Student: The target is a thioredoxin domain-containing protein from Micrococcales: MDLMTPAGAEHPVVAELGITPGTAATFVQLSSRFCRPCRAAHQVLERVAATTPGVVHVDVDVSDHLALGERLDVRATPTVLVLDADGVERARVVGAPTFAQARAAVAALSTR

The starting binder is an antibody Fv, numbered sequentially along each chain: VH: QVQLQESGPGLVKPSETLSLTCTVSGFSINDYSWHWVRQAPGKGLEWLGVIFINGNTRYNTPFTSRLTISVDTSKNQFSLKLSSVTAADTAVYYCARLLILYLDHWGQGTLVTVSS VL: EIVLTQSPDFQSVTPKEKVTITCRASQSVRTNLHWYQQKPDQSPKLLIKHASTLESGIPSRFSGSGSGTDFTLTINSLEAEDAATYYCQQHYSRQWTFGQGTKLEIK

Predicted complex (target, then binder):
């Protein structure tokens, strides 16, 4: 998972969902109903958040919020936004990340 | 076309609860977050609180013990209740839509006077 | 709480002049600062977002600049219809705050 250079403002999802960004990282998971890989992603990211200080995981079911899914340009689920401590999107993953990939993303955000 | 309209009593007695409703037309209330902002006569804008897309709320700190914001999806409305009002709560009350990061649509405002 | 302090509180201005309004934040809000215009007896209207991006339909005589703590709203060649109160607003702290307002009157 390659991190983007921090160049933008806070991601709109932070304000629209009232997220308090984690001090290390925030994983915003965009899921749909009847999505097996979404459950896999949820389990991985919940585990990362539970075992890594300063990591927040938010799982949003966009099936009930179609306009939100459109505004976030969600074309497939799961889609995971990786935000830094300022709520800036540093990576976007389509599909379920592995535990190793999620942990590596957090470590990379900690060194910048 | 998006329209927001505040409704409720224009006069409320001290110590009672101020209750307002914002009726939303033109789209589903479930797709956005919704704010309440007020403006005392001759004064500036004061943010009161928000109800987020997921139903969670956040209130401006001085109001956390008195303010409740809620949604009625079946009526496409959201509401404000402010308990234990005083004359300091006399203001024009606005509802507003959050689109992405900004309050891009506002209601026309409704004056609520708190008076004996 | 992030306090936004606008300057001036009030200004009497002549049409076609350049007008500058400032907003100073008590701590950095990065670019999470927005400007609203409120004409007499009207609801506020979004004018500028993210410090410098004009909202759709806003005349190009309006511009914004700044980041961190110091922000400026500029009206180049003021029009009579620009008589209004202008508010800055931040959402960086999640406790949204507005500046106290700057009222512009036309001579």
């Amino acid at each position: 998972m390659d991190l983007m250079t921090p160049a933008g403002a806070e991601h709109p999802v932070v304000a629209e969902l009232g997220i308090t960004p984690g001090t290390a990282a925030t994983f915003v998971q965009l899921s749909s109903r009847f999505c097996r890989p979404c459950r896999a992603a949820h389990q991985v990211l919940e585990r990362v958040a539970a075992t890594t200080p300063g990591v927040v995981h938010v799982d949003v079911d966009v099936s009930d919020h179609l306009a939100l899914g459109e505004r976030l340009d969600v074309r497939a689920t799961p889609t995971v936004l990786v935000l830094d401590a300022d709520g800036v999107e540093r990576a976007r993953v389509v599909g379920a990340p592995t535990f190793a990939q999620a942990r590596a993303a957090v470590a990379a955000l900690s060194t910048r | 076309q998006v329209q927001l309209q505040e409704s409720g009593p224009g006069l409320v007695k001290p110590s009672e609860t101020l209750s307002l409703t914002c009726t939303v037309s033109g789209f589903s209330i479930n797709d956005y977050s919704w704010h309440w902002v007020r403006q005392a006569p001759g004064k500036g804008l004061e943010w009161l609180g928000v109800i987020f897309i997921n139903g969670n709320t956040r209130y401006n700190t001085p109001f956390t013990s008195r303010l409740t914001i809620s949604v009625d999806t079946s009526k496409n409305q959201f509401s404000l209740k402010l308990s234990s009002v005083t004359a300091a709560d006399t203001a024009v009350y606005y509802c507003a839509r959050l689109l992405i990061l900004y309050l891009d649509h506002w209601g026309q405002g409704t004056l609520v006077t708190v008076s004996s | 709480e992030i306090v936004l302090t606008q300057s001036p509180d009030f200004q009497s201005v002549t049409p076609k002049e350049k007008v500058t309004i400032t907003c100073r934040a008590s701590q950095s809000v990065r670019t999470n600062l927005h400007w609203y215009q409120q004409k007499p007896d009207q609801s506020p209207k979004l004018l500028i977002k993210h410090a410098s991006t004009l909202e759709s339909g806003i005349p190009s005589r309006f511009s914004g600049s700044g980041s961190g703590t110091d922000f400026t709203l500029t009206i180049n060649s003021l029009e009579a219809e620009d008589a209004a109160t202008y508010y800055c607003q931040q959402h960086y702290s999640r406790q949204w705050t507005f500046g106290q307002g700057t009222k512009l009157e036309i001579k």

How does it sit on the target?

Tutor: Every structure and change in binding here is a prediction, not a measurement. The heavy chain's CDR loops cover two partly helical stretches of the target, around P12 to G18 and H65 to R71. The light chain adds salt bridges, from R94 to target E10 and from R30 to target D86.

Student: The first mutant has L to Y at heavy position 99 and R to L at light position 94. L99 rests against target R71, while R94 bonds to the backbone of target I19 besides pairing with E10. Would ordering it give me a better binder?

Tutor: No, a worse one is predicted, so the start remains the incumbent, our best so far. No reliable pose emerges. Losing the arginine's polar contacts may matter, but the two edits cannot be separated.

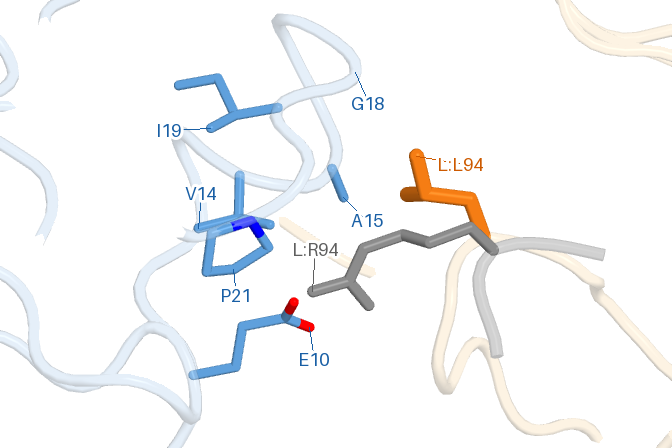
R to L at light 94 is shown near target E10 and I19, with the old side chain gray, the new one orange and target residues blue. Here and below, any dashes link polar atoms that lie close in one sampled model; the text follows the consensus of the predictions, so the two can differ.

Student: Heavy D31 touches target A67, and its backbone hydrogen-bonds to R71. How does D to R at position 31 rank against the incumbent?

Tutor: Far below it in predicted binding, with no dependable pose. A long, positive side chain probably suits the neighbourhood of target R71 much less than a short acid does.

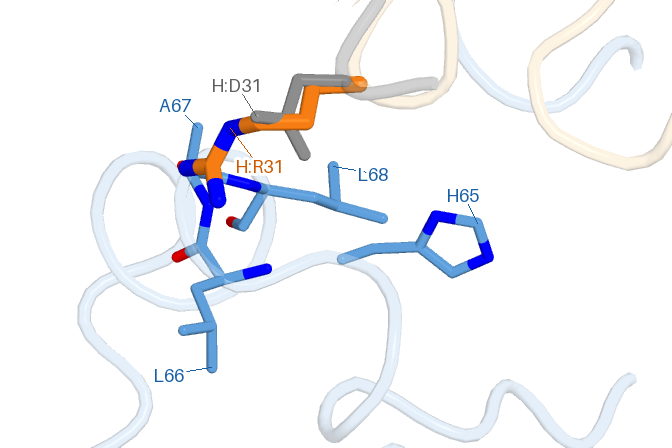
D to R at heavy 31 is laid onto the earlier pose beside target H65 through L68.

Student: Heavy I53 nestles among target L17, H65 and L68. What does I to E at position 53 do to the complex?

Tutor: It greatly weakens the modelled complex and leaves its arrangement uncertain. Isoleucine bridges both target stretches at a largely hydrophobic patch, where burying a charge is likely costly.

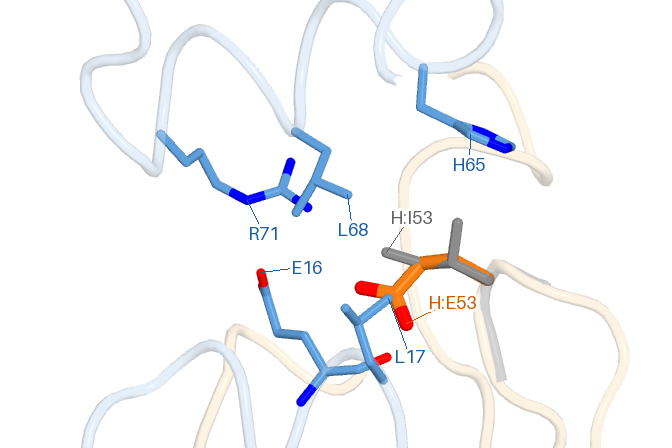
I to E at heavy 53 is overlaid on the earlier pose among target L17, H65 and L68.

Student: Heavy L98 lies against target A15 and E16. Tell me if L to D at position 98 compromises binding.

Tutor: Yes, predicted binding suffers severely. There is no trustworthy pose to inspect, but aspartate here may be repelled by target E16.

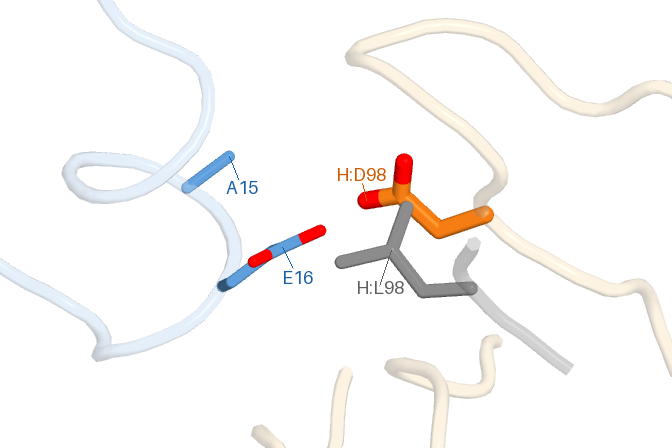
L to D at heavy 98 appears with target A15 and E16.

Student: Heavy F52 covers target L17 and G18. Would F to W at position 52 give me a better binder?

Tutor: No, a far worse one is expected, and its placement is unresolved. Glycine lets a ring come close to the target's backbone, and the larger indole may not fit that space.

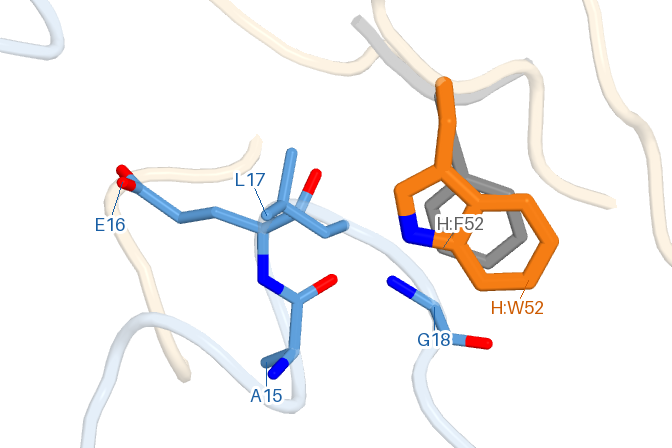
F to W at heavy 52 is laid onto the earlier pose near target L17 and G18.

Student: Take L to Q at heavy position 98 with I to E at heavy position 100. L98 touches target A15 and E16; I100 touches P12 and bonds through its own backbone to E16. Where does this mutant rank?

Tutor: Above the incumbent in predicted binding, so both edits carry forward. Q98 hydrogen-bonds to the backbone of target A15, while E100 keeps the isoleucine's contacts. Heavy N54 gains a bond to target L17's backbone, light H91 meets target A15, and heavy L101 leaves target P12. Glutamine plausibly supplies a hydrogen-bond donor without aspartate's charge, though neither edit can be credited alone.

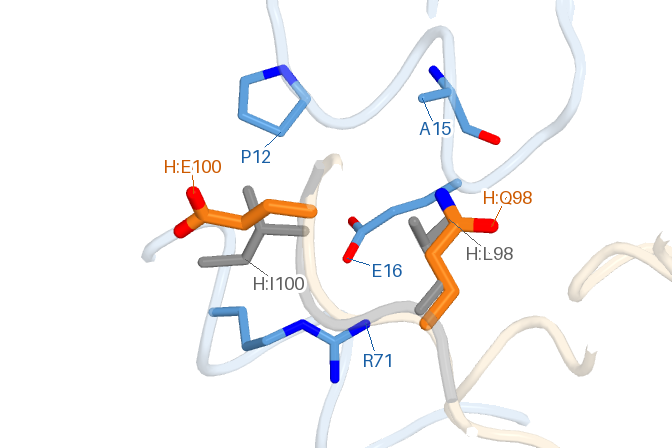
L to Q at heavy 98 and I to E at heavy 100 appear with target P12, A15 and E16.

Student: Heavy E100 now holds those contacts with target P12 and E16, while light R94 has no steady partner. What do E to L at heavy position 100 and R to G at light position 94 do together?

Tutor: They sharply weaken the computed complex, which has no settled pose. The old contacts do not explain so large a loss, although glycine might loosen the light-chain loop.

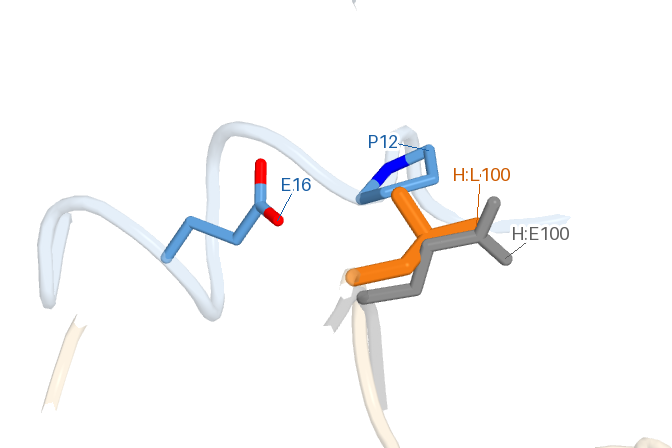
E to L at heavy 100 is superimposed on the earlier pose beside target P12 and E16.

Student: Heavy S33 hydrogen-bonds to the backbone of target E16. Does S to N at position 33 compromise binding?

Tutor: Yes, heavily, according to the prediction, and the geometry is unclear. Asparagine can also form hydrogen bonds, but it may be too long for a gap that serine spans.

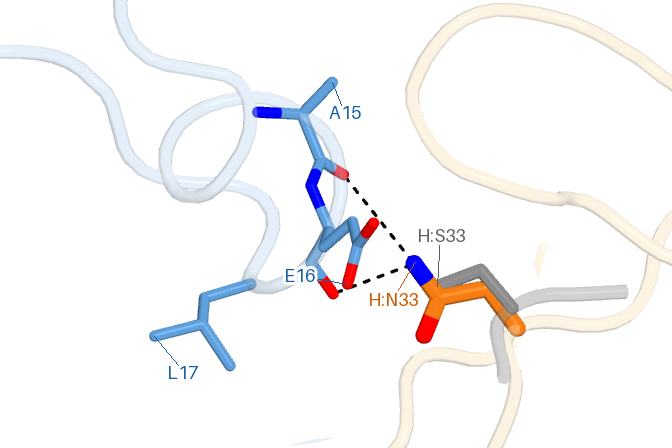
S to N at heavy 33 is shown with target A15, E16 and L17.

Student: Heavy L101 only grazes target E10 and A15. Would ordering L to Y at position 101 get me a better binder?

Tutor: No, an equivalent one is predicted, so the incumbent stays. Tyrosine lies against target E10, P12 and A15 and bonds to E10's backbone, but light R30 loses a bond to the backbone of target G8. The gains and the loss may cancel.

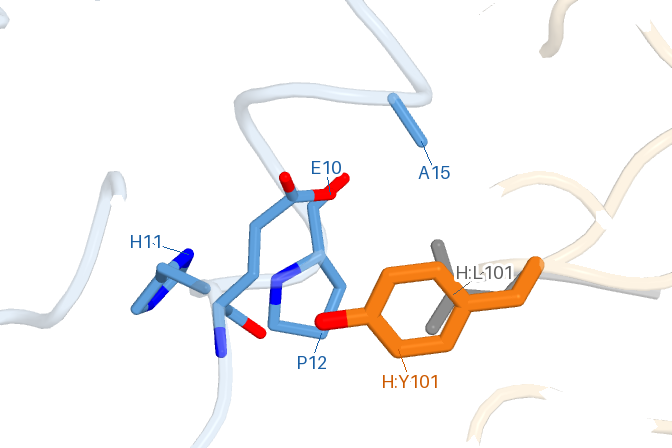
L to Y at heavy 101 appears beside target E10, P12 and A15.

Student: Heavy F52 rests on target L17 and G18, and heavy L99 now just brushes E16 and R71. How should I rank F to Y at position 52 with L to N at position 99?

Tutor: Far below the incumbent in modelled binding, without a reliable pose. The added hydroxyl could crowd the target's backbone, or asparagine could disturb its own loop; either edit may be responsible.

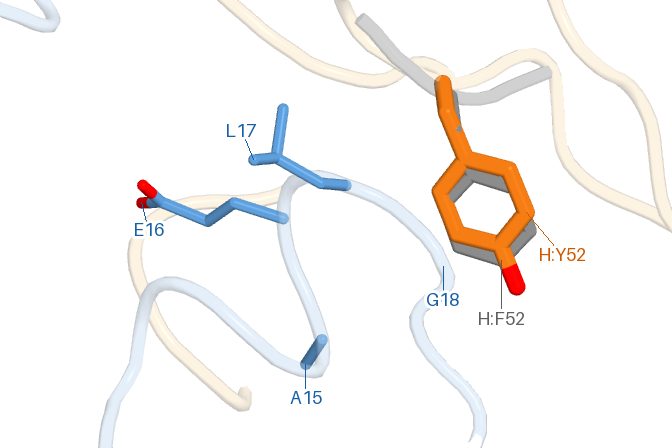
F to Y at heavy 52 is shown near target L17 and G18.

Student: Heavy N54 bonds to the backbone of target L17. What does N to L at position 54 do to the strength of the complex?

Tutor: It strengthens the predicted complex, and this mutant becomes the incumbent. Leucine fits against target L17, V60 and H65, while heavy N56 takes over bonding to L17's backbone. The binder apparently extends its hydrophobic contact without leaving that backbone unpartnered.

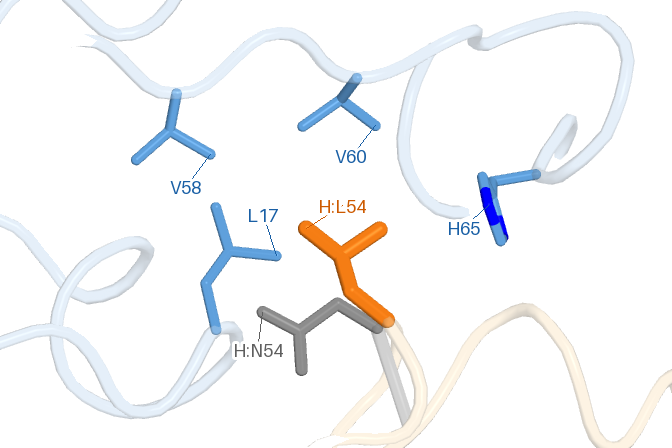
N to L at heavy 54 appears among target L17, V58, V60 and H65.

Student: Heavy D31 now touches target H65 and A67, bonds to the backbones of L66, A67 and L68, and keeps its backbone bond to R71. Tell me if D to I at position 31 compromises binding.

Tutor: Yes, the computed loss is large, with no clear pose. Aspartate probably caps exposed backbone NH groups in that helical turn, a job neither isoleucine nor arginine can do.

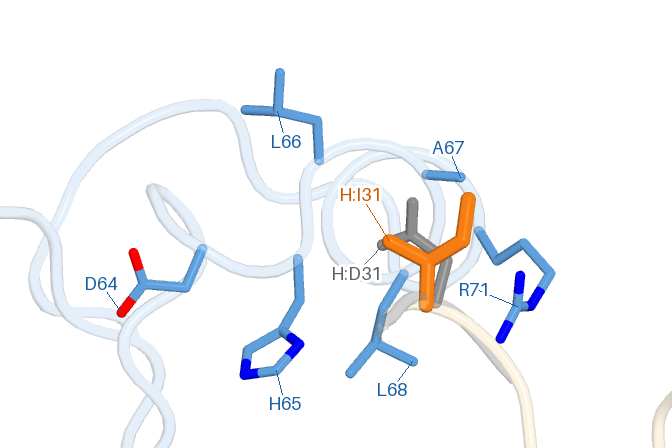
D to I at heavy 31 is laid onto the earlier pose near target L66, A67, L68 and R71.

Student: Heavy E100 still touches target P12, its backbone bonded to E16. Would E to L at position 100 alone give me a better binder?

Tutor: No, expect an equivalent one, so glutamate stays. Leucine keeps both contacts and reaches target L3, while light R94 regains its salt bridge to target E10. A backbone bond can survive a side-chain swap, which may explain the tolerance. This casts suspicion on the light-chain glycine in the earlier pair, though the incumbent has since changed.

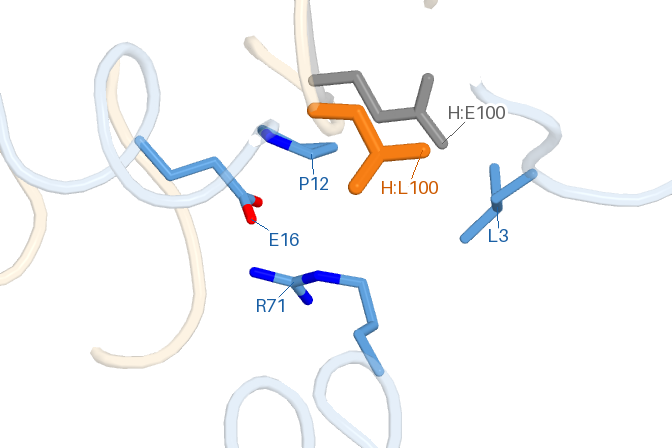
E to L at heavy 100 is shown with target L3, P12 and E16.

Student: Where does F to L at heavy position 52 rank, replacing the ring on target L17 and G18?

Tutor: Below the incumbent in predicted binding. Leucine merely skims target A15 through G18. Heavy I53 gains a backbone-to-backbone bond with target E16, but heavy Q98 loses its bond to target A15. Leucine seems to underfill a space that tryptophan may overfill.

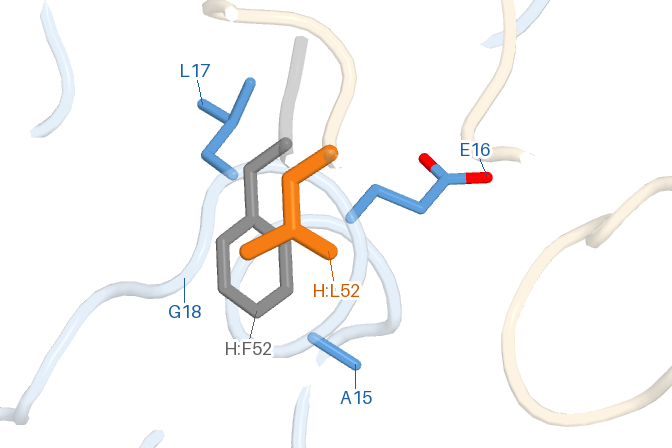
F to L at heavy 52 appears beside target A15 through G18.

Student: Heavy D31 has its network around target H65 to L68 and R71, and heavy Y32 leans on R71. What do D to Y at position 31 and Y to W at position 32 do to the complex?

Tutor: They weaken it greatly in the prediction, leaving no dependable pose. Losing the aspartate's bonds would fit the other results at 31, but tryptophan's share is unknown.

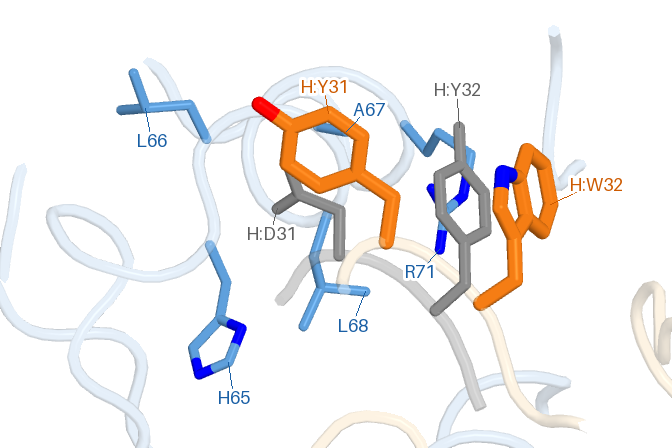
D to Y at heavy 31 and Y to W at heavy 32 appear with target H65 through L68 and R71.

Student: Heavy L101 has only a glancing contact with target A15. Does L to I at position 101 compromise binding?

Tutor: It doesn't; predicted binding strengthens, and the edit is kept. Isoleucine also just grazes A15, so the contacts do not explain the gain. Branching nearer the backbone might steady the loop.

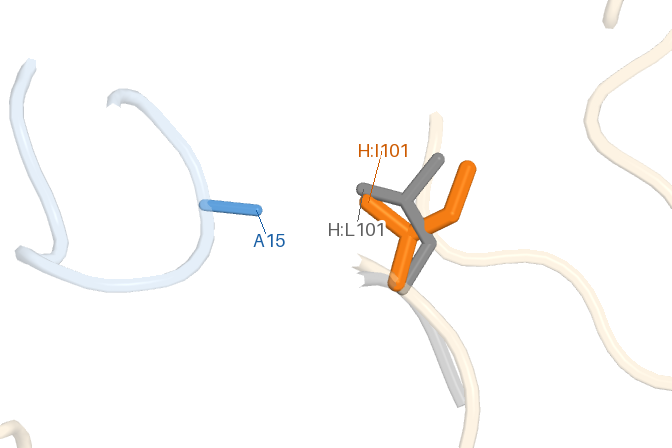
L to I at heavy 101 is shown beside target A15.

Student: Which design ranks best overall?

Tutor: That mutant, predicted to bind far better than the start. Its edits are all on the heavy chain: N to L at position 54, L to Q at 98, I to E at 100 and L to I at 101.

Its sequence is: VH: QVQLQESGPGLVKPSETLSLTCTVSGFSINDYSWHWVRQAPGKGLEWLGVIFILGNTRYNTPFTSRLTISVDTSKNQFSLKLSSVTAADTAVYYCARQLEIYLDHWGQGTLVTVSS VL: EIVLTQSPDFQSVTPKEKVTITCRASQSVRTNLHWYQQKPDQSPKLLIKHASTLESGIPSRFSGSGSGTDFTLTINSLEAEDAATYYCQQHYSRQWTFGQGTKLEIK

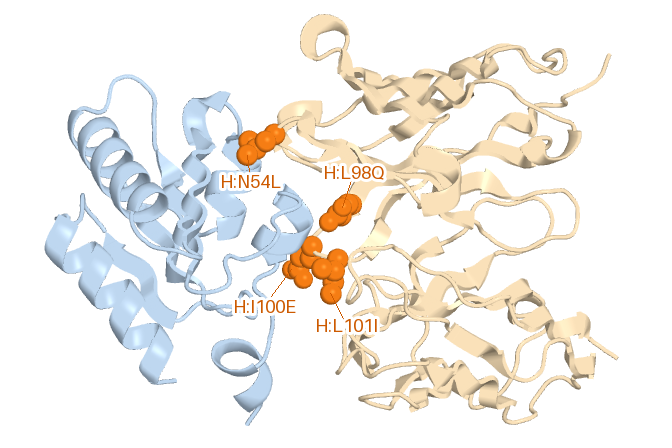
The whole final complex shows the target in pale blue, the binder in pale orange and side chains that differ from the start as orange spheres.

Student: So what does this target want from a binder?

Tutor: The predictions favor closely fitted hydrophobic side chains around target L17: phenylalanine at heavy 52, isoleucine at 53 and leucine at 54. They also favor polar partners for the target's exposed backbone, with heavy D31 at L66 to L68, small heavy S33 at E16, and neutral heavy Q98 at A15, though the support for Q98 comes from a paired edit. Heavy 100 accepts glutamate or leucine, and heavy 101 does best with isoleucine, despite tyrosine's broader contact. Keeping light R94 looks prudent, on evidence from paired edits only.

They argue against an acid at heavy 53 or 98, replacing the aspartate at 31, lengthening the serine at 33, or making the side chain at 52 larger or smaller.